Antibody Fv variants against a phage head-tail connector protein

The target was a phage head-tail connector protein from Lactobacillaceae.

Target sequence: MDELFPAVKTALRLTVPDDDLDNEINDLIQAARMDLHVVGLVSADFSTENAALIKQAIILYTKGNWGYDNPDAPRFLATYEDLKVSLALHSLYDPAGMHNEI

Starting Fv, with VH and VL each numbered sequentially: VH: QVQLVQSGAEVKKPGSSVKVSCKASGGTFSNYAYHWVRQAPGQGLEWMGIIAGNDAFTYYNQRFKGRVTITADESTSTAYMELSSLRSEDTAVYYCARQPQRGKYRGAFDVWGQGTLVTVSS VL: DIVMTQTPLSLSVTPGQPASISCRSSQSAEFYGLPTSLHWYLQKPGQSPQLLIYEASNRFSGVPDRFSGSGSGTDFTLKISRVEAEDVGVYYCMQNGDTTITFGQGTKLEIK

In silico complex, binder last:
């Protein structure tokens, strides 16, 4: 399970263990990480424990894709897209301060 | 050395389109976001939009949404901005600018192109 | 949209004297978990803008130490301790907002 699985499951208001649902939550977390990685916002091995805005983005993505016929999905996904813009405009998170290209 | 070299000046008629190029050298193209900023004669700077992750992410200032398209070609290390339905008010110098995706200068534009004058006259 | 207000819009300075330029924004430049999103550029006559100060207070490579930036939240200041002839041009602050990037109107610095 992804390091964010407990936080995301809590954000979805789910308390009961269920292997199929828990795997679906984990798959959505991985999809969100890939979406952020493909657009250049995070590295592939990025930890989100200390990156509150990235964690929030992953939660929004999962909420927006969670369940069947979710009436709140458009709102969550729109907020996710706005947060992606904010992250891009403020540069990527860089906890190690990677050196710039010369 | 790091440079952004833009295409030459253009004279256009109202209603037409212009496409400006910005070739990056001296670095890995995918490590940067590229922005377009314009400056009308005697005026300040106006942000038009961003492209990042090569071409995976674009976003436009809503003032230009529907008329501006930003693209990139990683194989040539070139970003492009196309502005359609040109009006006389679009007469400006168009700059490309580079934003580091990582490192010390995050969020700032560390390198600017030389600018491309686009004149729209009837 | 974010409104960035620079004061003064024009300033004429005797060489060797200090100069101070203010930038006030309608939205905080503090962004949770990220560096301060306020930057300063100089556009010398006939040139492209060039980065002077990033993240409110850090001098870009090659920028003389007579330039300094300060401030937080919505209020920021660029100072030049001793103005030189090469400092002539238009100074812009820039803020990275939630969904936009906004520049101040510019401050034209001239030598008296």
């Amino acid at each position: 399970m992804d390091e964010l699985f407990p936080a995301v499951k809590t954000a979805l208001r789910l308390t009961v263990p269920d292997d199929d649902l828990d795997n679906e939550i984990n798959d959505l977390i991985q999809a969100a990480r890939m979406d952020l990685h493909v657009v250049g916002l995070v590295s592939a091995d990025f930890s989100t424990e200390n990156a509150a805005l990235i964690k929030q983005a992953i939660i929004l993505y999962t909420k927006g894709n969670w369940g069947y016929d979710n009436p709140d999905a458009p709102r969550f996904l729109a907020t996710y897209e706005d947060l992606k813009v904010s992250l891009a405009l403020h540069s990527l998170y860089d906890p190690a301060g990677m050196h710039n290209e010369i | 050395q790091v440079q952004l070299v833009q295409s030459g000046a253009e004279v256009k008629k109202p209603g037409s389109s212009v496409k400006v190029s910005c070739k990056a050298s001296g670095g890995t193209f995918s490590n940067y976001a590229y922005h377009w900023v314009r400056q009308a004669p005697g005026q300040g700077l106006e942000w038009m939009g961003i492209i990042a992750g090569n071409d995976a992410f674009t976003y436009y200032n809503q003032r230009f949404k529907g008329r501006v398209t930003i693209t990139a070609d990683e194989s040539t290390s070139t970003a492009y901005m196309e502005l359609s339905s040109l009006r006389s008010e679009d007469t400006a110098v168009y700059y490309c600018a580079r934003q580091p995706q990582r490192g010390k200068y995050r969020g700032a534009f560390d390198v600017w192109g030389q600018g491309t004058l686009v004149t729209v006259s009837s | 949209d974010i409104v960035m207000t620079q004061t003064p819009l024009s300033l004429s300075v005797t060489p060797g004297q200090p100069a101070s330029i203010s930038c006030r924004s309608s939205q905080s430049a503090e962004f949770y978990g990220l560096p301060t999103s306020l930057h300063w550029y100089l556009q010398k006559p006939g040139q492209s803008p060039q980065l002077l100060i990033y993240e409110a207070s850090n001098r870009f490579s090659g920028v003389p130490d007579r330039f300094s930036g300060s401030g937080s939240g919505t209020d920021f200041t660029l100072k030049i301790s001793r103005v030189e002839a090469e400092d002539v041009g238009v100074y812009y602050c820039m803020q990275n907002g939630d969904t936009t990037i906004t520049f101040g109107q510019g401050t034209k610095l001239e030598i008296k």

All structures and binding outcomes here were computed, and none was measured.

The first variant carried VL F31Y in CDR-L1, where the phenylalanine rested against target L53 and H90. Predicted binding was about the same, so the starting design remained the parent. The tyrosine kept the contact with L53 but not H90, and VH A56 lost touch with target V38. The added hydroxyl apparently offered nothing useful.

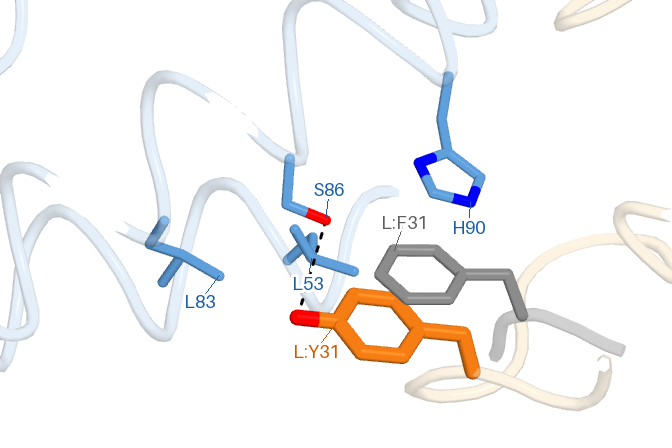
VL F31Y with the old side chain in gray, the new one in orange, and target L53, L83, S86 and H90 in blue. Here and below, any dashes link polar atoms that lie close in one sampled model; the text goes by what most predictions agree on, which may be fewer bonds.

VL T100G removed a CDR-L3 side chain that only grazed target L89. The predicted effect was neutral, and the swap was not kept. Glycine stayed just as marginal, while contacts from VH I50 to target A88 and VL T99 to target V85 disappeared. The threonine probably contributed little.

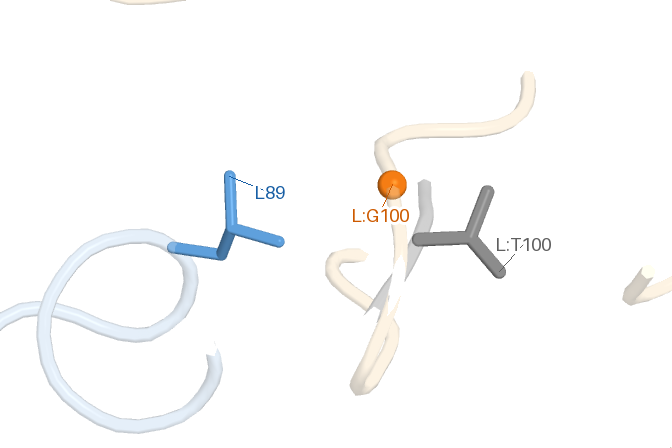
VL T100G beside target L89.

VH G27H replaced a CDR-H1 glycine that lightly brushed target E101. The result was a predicted loss, and the parent stayed. The variant could not be placed reliably on the target, so no contacts explained the loss.

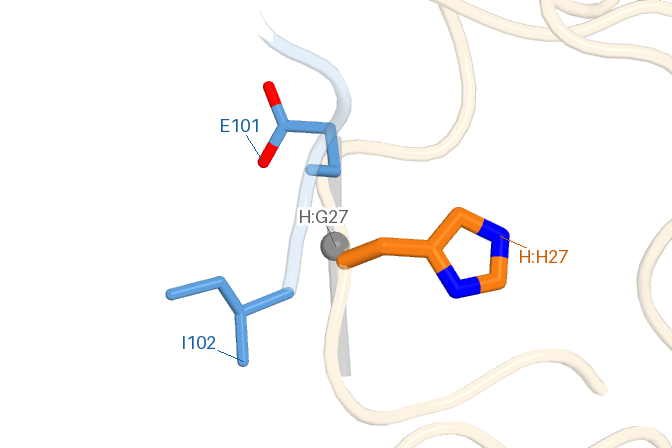
VH G27H laid onto the parent's pose, with target E101 and I102.

VH A33Y changed a CDR-H1 alanine that had no consistent contact with the target. It gave a large predicted gain and became the parent. The tyrosine lay against target V39 and A88 and hydrogen-bonded to the V39 backbone. The pose shifted, with VH N54 now bonding to the backbone of target V38, and VH R106 to that of target L87 and H90. VH W47 and I50 lost contact with target L89, and I50 also with target A88. The ring probably bridged a gap that alanine could not, covering nonpolar surface while its hydroxyl reached the main chain.

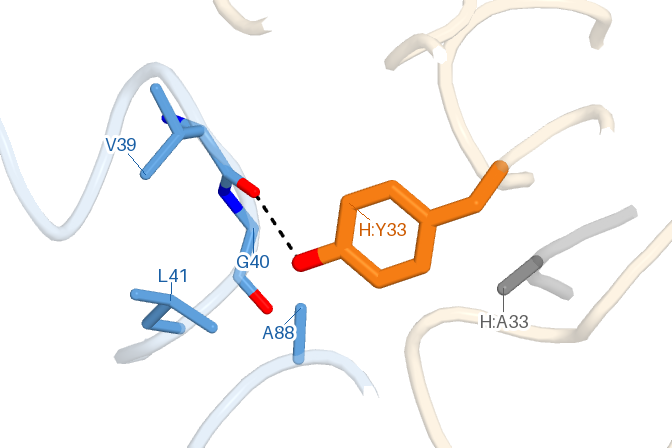
VH A33Y with target V39, G40, L41 and A88.

In CDR-H3, VH G107F replaced a glycine that skimmed target L89 and S91. The predicted effect was negative, and the swap was dropped. The ring packed against target L89, H90 and S91, and VH Y59 reached target D82. VH R106 gained a salt bridge to target D94 but lost its bonds to the backbone of target L87 and H90. Bulk here may have held the loop off the target's main chain, costing more than the new contacts returned.

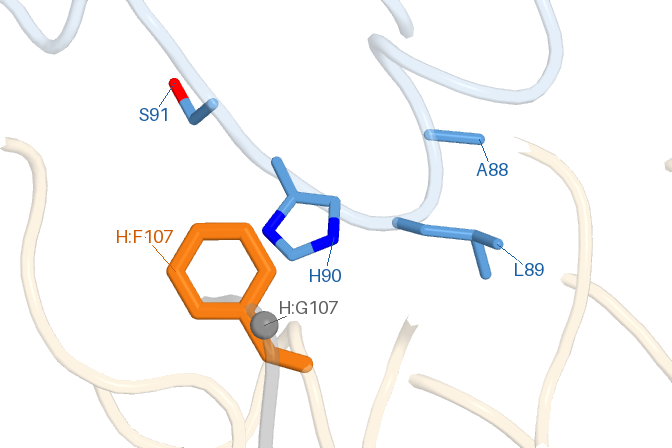
VH G107F with target A88, L89, H90 and S91.

VH Y33N exchanged the tyrosine that touched target V39 and A88 and bonded to the V39 backbone. A large predicted loss followed, so tyrosine stayed. There was no dependable pose from which to read contacts. Asparagine can form hydrogen bonds but, like alanine, lacks tyrosine's reach and broad ring, which were probably what this position needed.

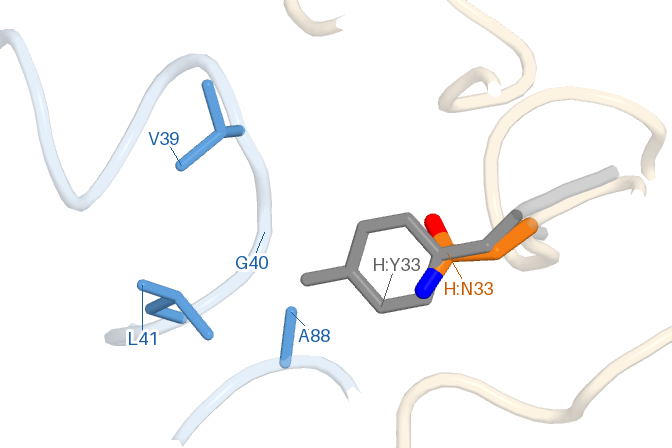
VH Y33N with target V39, G40, L41 and A88.

The next variant combined VH R106G and VL D98Y. The CDR-H3 arginine had bonded to the backbone of target L87 and H90 and leaned on S91, while the CDR-L3 aspartate had bonded to target S86 through its own backbone. The predicted effect was positive, and both swaps entered the parent. In a shifted pose, the glycine only brushed target L89, H90 and S91, and the tyrosine S86 and L89. The new packing lay elsewhere, between VH Q101 and target G40 and between VH R102 and target L41 and V42. VL F31 left target S86, and VL E55 lost a hydrogen bond to target S91. Glycine may have let CDR-H3 settle differently, but this variant alone could not separate the swaps.

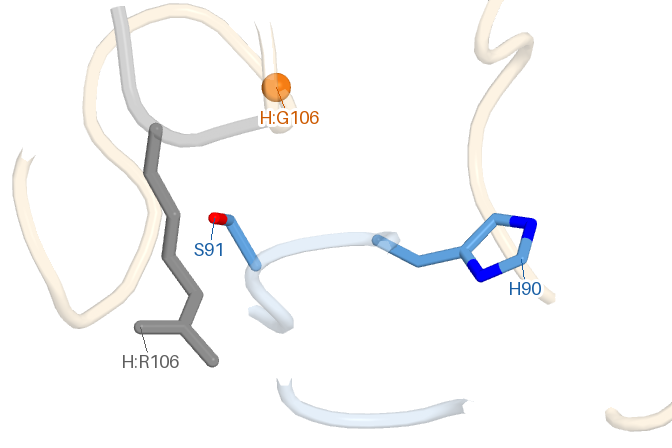
VH R106G with target H90 and S91, the earlier binder laid onto the variant's pose.

VL N96I replaced a CDR-L3 asparagine that sat against target L89 and hydrogen-bonded to its backbone. A predicted gain made this variant the parent. Isoleucine packed against target L89 and H90 and bonded to H90 through its own backbone. The backbones of VH G107 and VL G97 also gained bonds to target H90. A branched nonpolar side chain probably suited the leucine better than an amide did, and may have helped the neighboring loops close around H90.

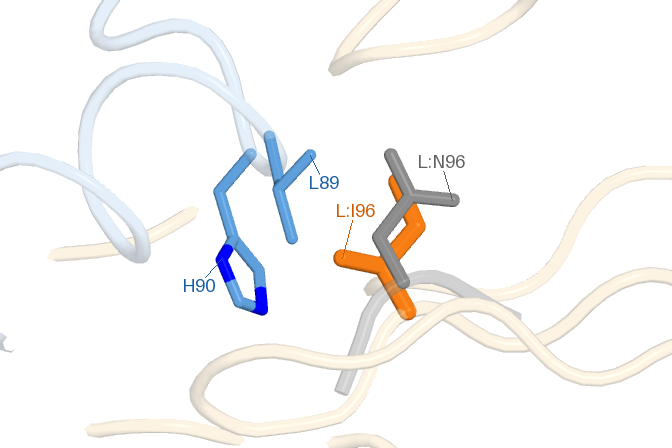
VL N96I with target L89 and H90.

In CDR-H2, VH F57I altered a ring that covered target V39, V85 and A88. The prediction hardly moved, and phenylalanine was retained. Isoleucine touched target V39, K84 and V85, and VH A56 picked up target V39. This largely nonpolar patch seemed to accept aromatic and aliphatic partners alike.

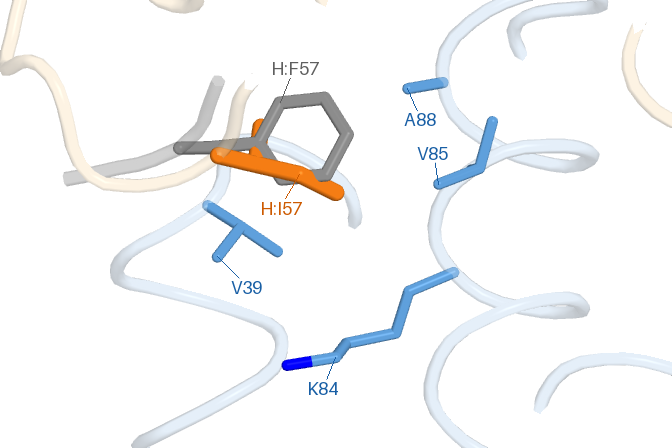
VH F57I with target V39, K84, V85 and A88.

VL Y98R replaced the tyrosine, which in this parent lay against target D82 and S86 and bonded to S86 through its backbone. The predicted effect was neutral, leaving the parent as it was. Arginine kept only the backbone bond and formed no salt bridge with target D82, suggesting that the ring's packing was dispensable.

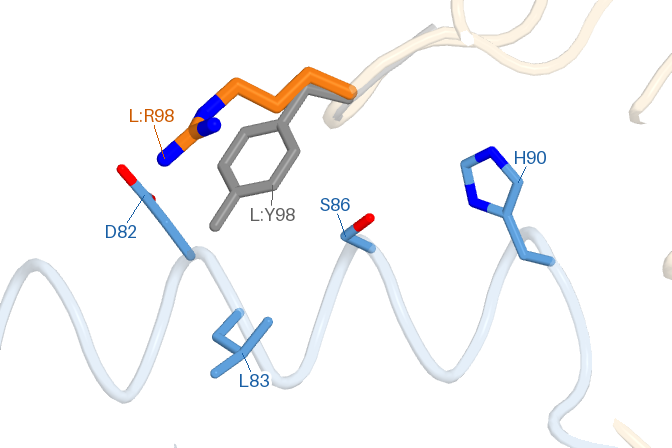
VL Y98R with target D82, L83, S86 and H90.

VL Y98D put the original aspartate in place of that same tyrosine on target D82 and S86. There was neither a predicted gain nor a loss, and tyrosine stayed. The backbone bond to target S86 survived again. Since aromatic, basic and acidic residues fared alike, the position probably worked through its main chain. This pointed to VH R106G as the source of the earlier paired gain, although the comparison was made with VL I96 already present.

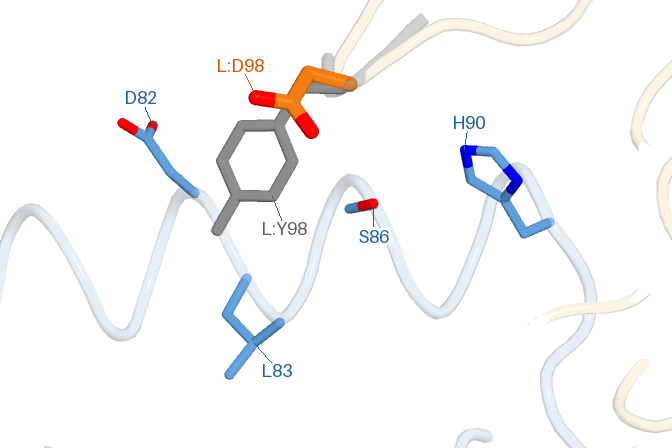
VL Y98D with target D82, L83, S86 and H90.

VL T100M lengthened the residue at the fringe of target L89. Predicted binding stayed level, and the swap was set aside. Methionine made no more contact with L89 than threonine or glycine had, so this side chain likely lay mostly outside the interface.

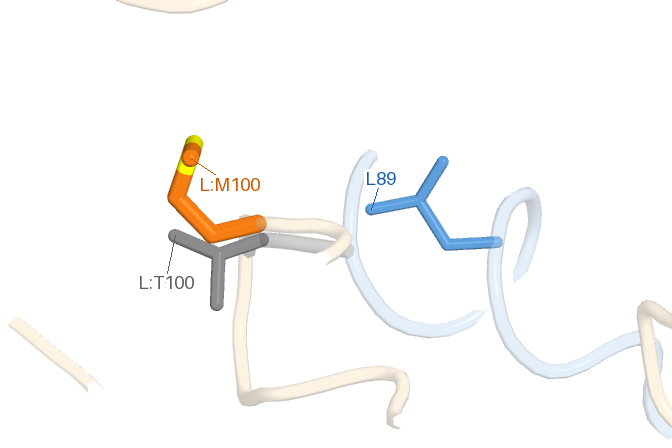
VL T100M beside target L89.

VL T99I changed the adjacent threonine, which rested on target D82 and V85. The parent was kept, as the predicted effect was negligible. Isoleucine touched the same residues, suggesting that either branched side chain fitted and that the hydroxyl was not needed.

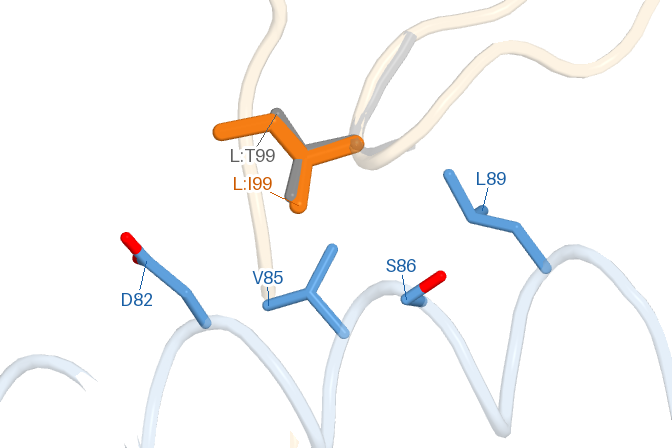
VL T99I with target D82, V85, S86 and L89.

VH Y105F and VH G107N came together in CDR-H3. The tyrosine had lain against target E101, and the glycine had shared a backbone-to-backbone hydrogen bond with target H90. The predicted effect was strongly negative, and neither swap was kept. Phenylalanine found no lasting contact, whereas asparagine bonded to the backbone of target A88 and H90 and touched H90 and S91. VL E55 regained its bond to target S91, but VH G103 lost its own. VH W47 and I50, which were back on target L89 in the parent, came away from it. Crowding at VH 107 would fit the earlier result with phenylalanine there, though the change at VH 105 could also have contributed.

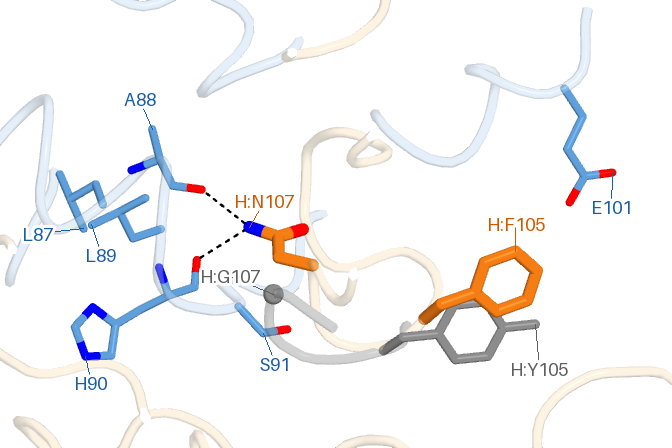
VH Y105F and VH G107N with target L87, A88, L89, H90, S91 and E101.

VH Q101A and VH R102V shortened neighboring CDR-H3 side chains. The glutamine had touched target G40. The arginine had stretched along target L41, V42, S43, D94 and H99, hydrogen-bonding to H99 and to the backbone of G40 and G97. The pair brought a predicted loss and was discarded. Alanine made only glancing contacts, and valine reached just target D94 and N100. VH Q99 gained a bond to target S91 and VL P35 met target L92, while VH G103 lost its bond to S91. Losing the arginine's reach and hydrogen-bond donors was a plausible cause, but neither swap was tested alone.

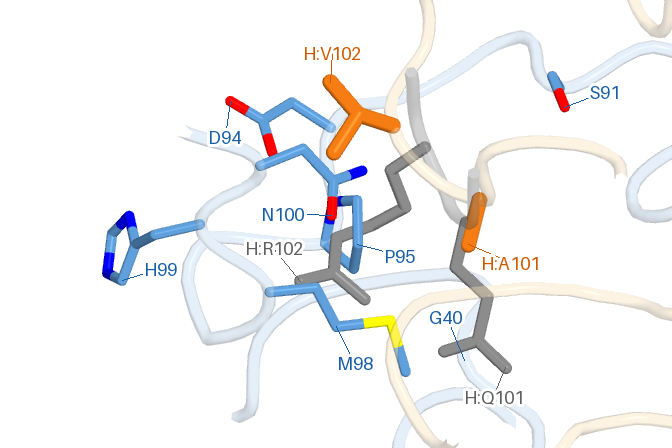
VH Q101A and VH R102V with target G40, S91, D94, P95, M98, H99 and N100.

The best design overall carried VH A33Y, VH R106G, VL N96I and VL D98Y. It showed a large predicted gain over the start, and its interface was modelled with confidence.

Final sequence: VH: QVQLVQSGAEVKKPGSSVKVSCKASGGTFSNYYYHWVRQAPGQGLEWMGIIAGNDAFTYYNQRFKGRVTITADESTSTAYMELSSLRSEDTAVYYCARQPQRGKYGGAFDVWGQGTLVTVSS VL: DIVMTQTPLSLSVTPGQPASISCRSSQSAEFYGLPTSLHWYLQKPGQSPQLLIYEASNRFSGVPDRFSGSGSGTDFTLKISRVEAEDVGVYYCMQIGYTTITFGQGTKLEIK

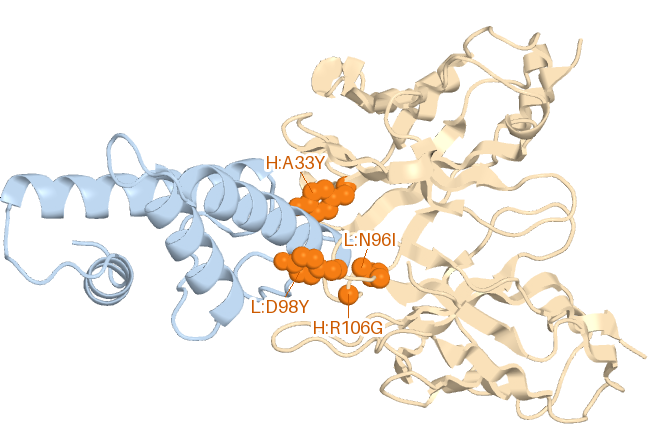
The final complex, with the target in pale blue, the Fv in pale orange and side chains that differ from the start as orange spheres.

Against this target, the predictions favored nonpolar packing combined with hydrogen bonds to the target's backbone. The clearest preference was for tyrosine at VH 33, long enough to lie on target A88 and bond to the V39 backbone. Nearby, VH 57 covered target V39 and V85 about equally well as phenylalanine or isoleucine. Target L89 and H90 were better served by isoleucine than asparagine at VL 96, with VH W47, VH I50 and VL I101 around L89, and VL F31 and L34 against H90.

In CDR-H3, the predictions favored glycine at VH 107 and probably at VH 106. They also supported keeping VH Q101 and R102 together, with the long arginine joining the target loops around G40 and H99. They argued against a short side chain at VH 33, histidine at VH 27, bulk at VH 107 even when it added contacts, and VH Y105F paired with G107N. VL 31, 98, 99 and 100 tolerated the single swaps tried but offered no predicted gain from them.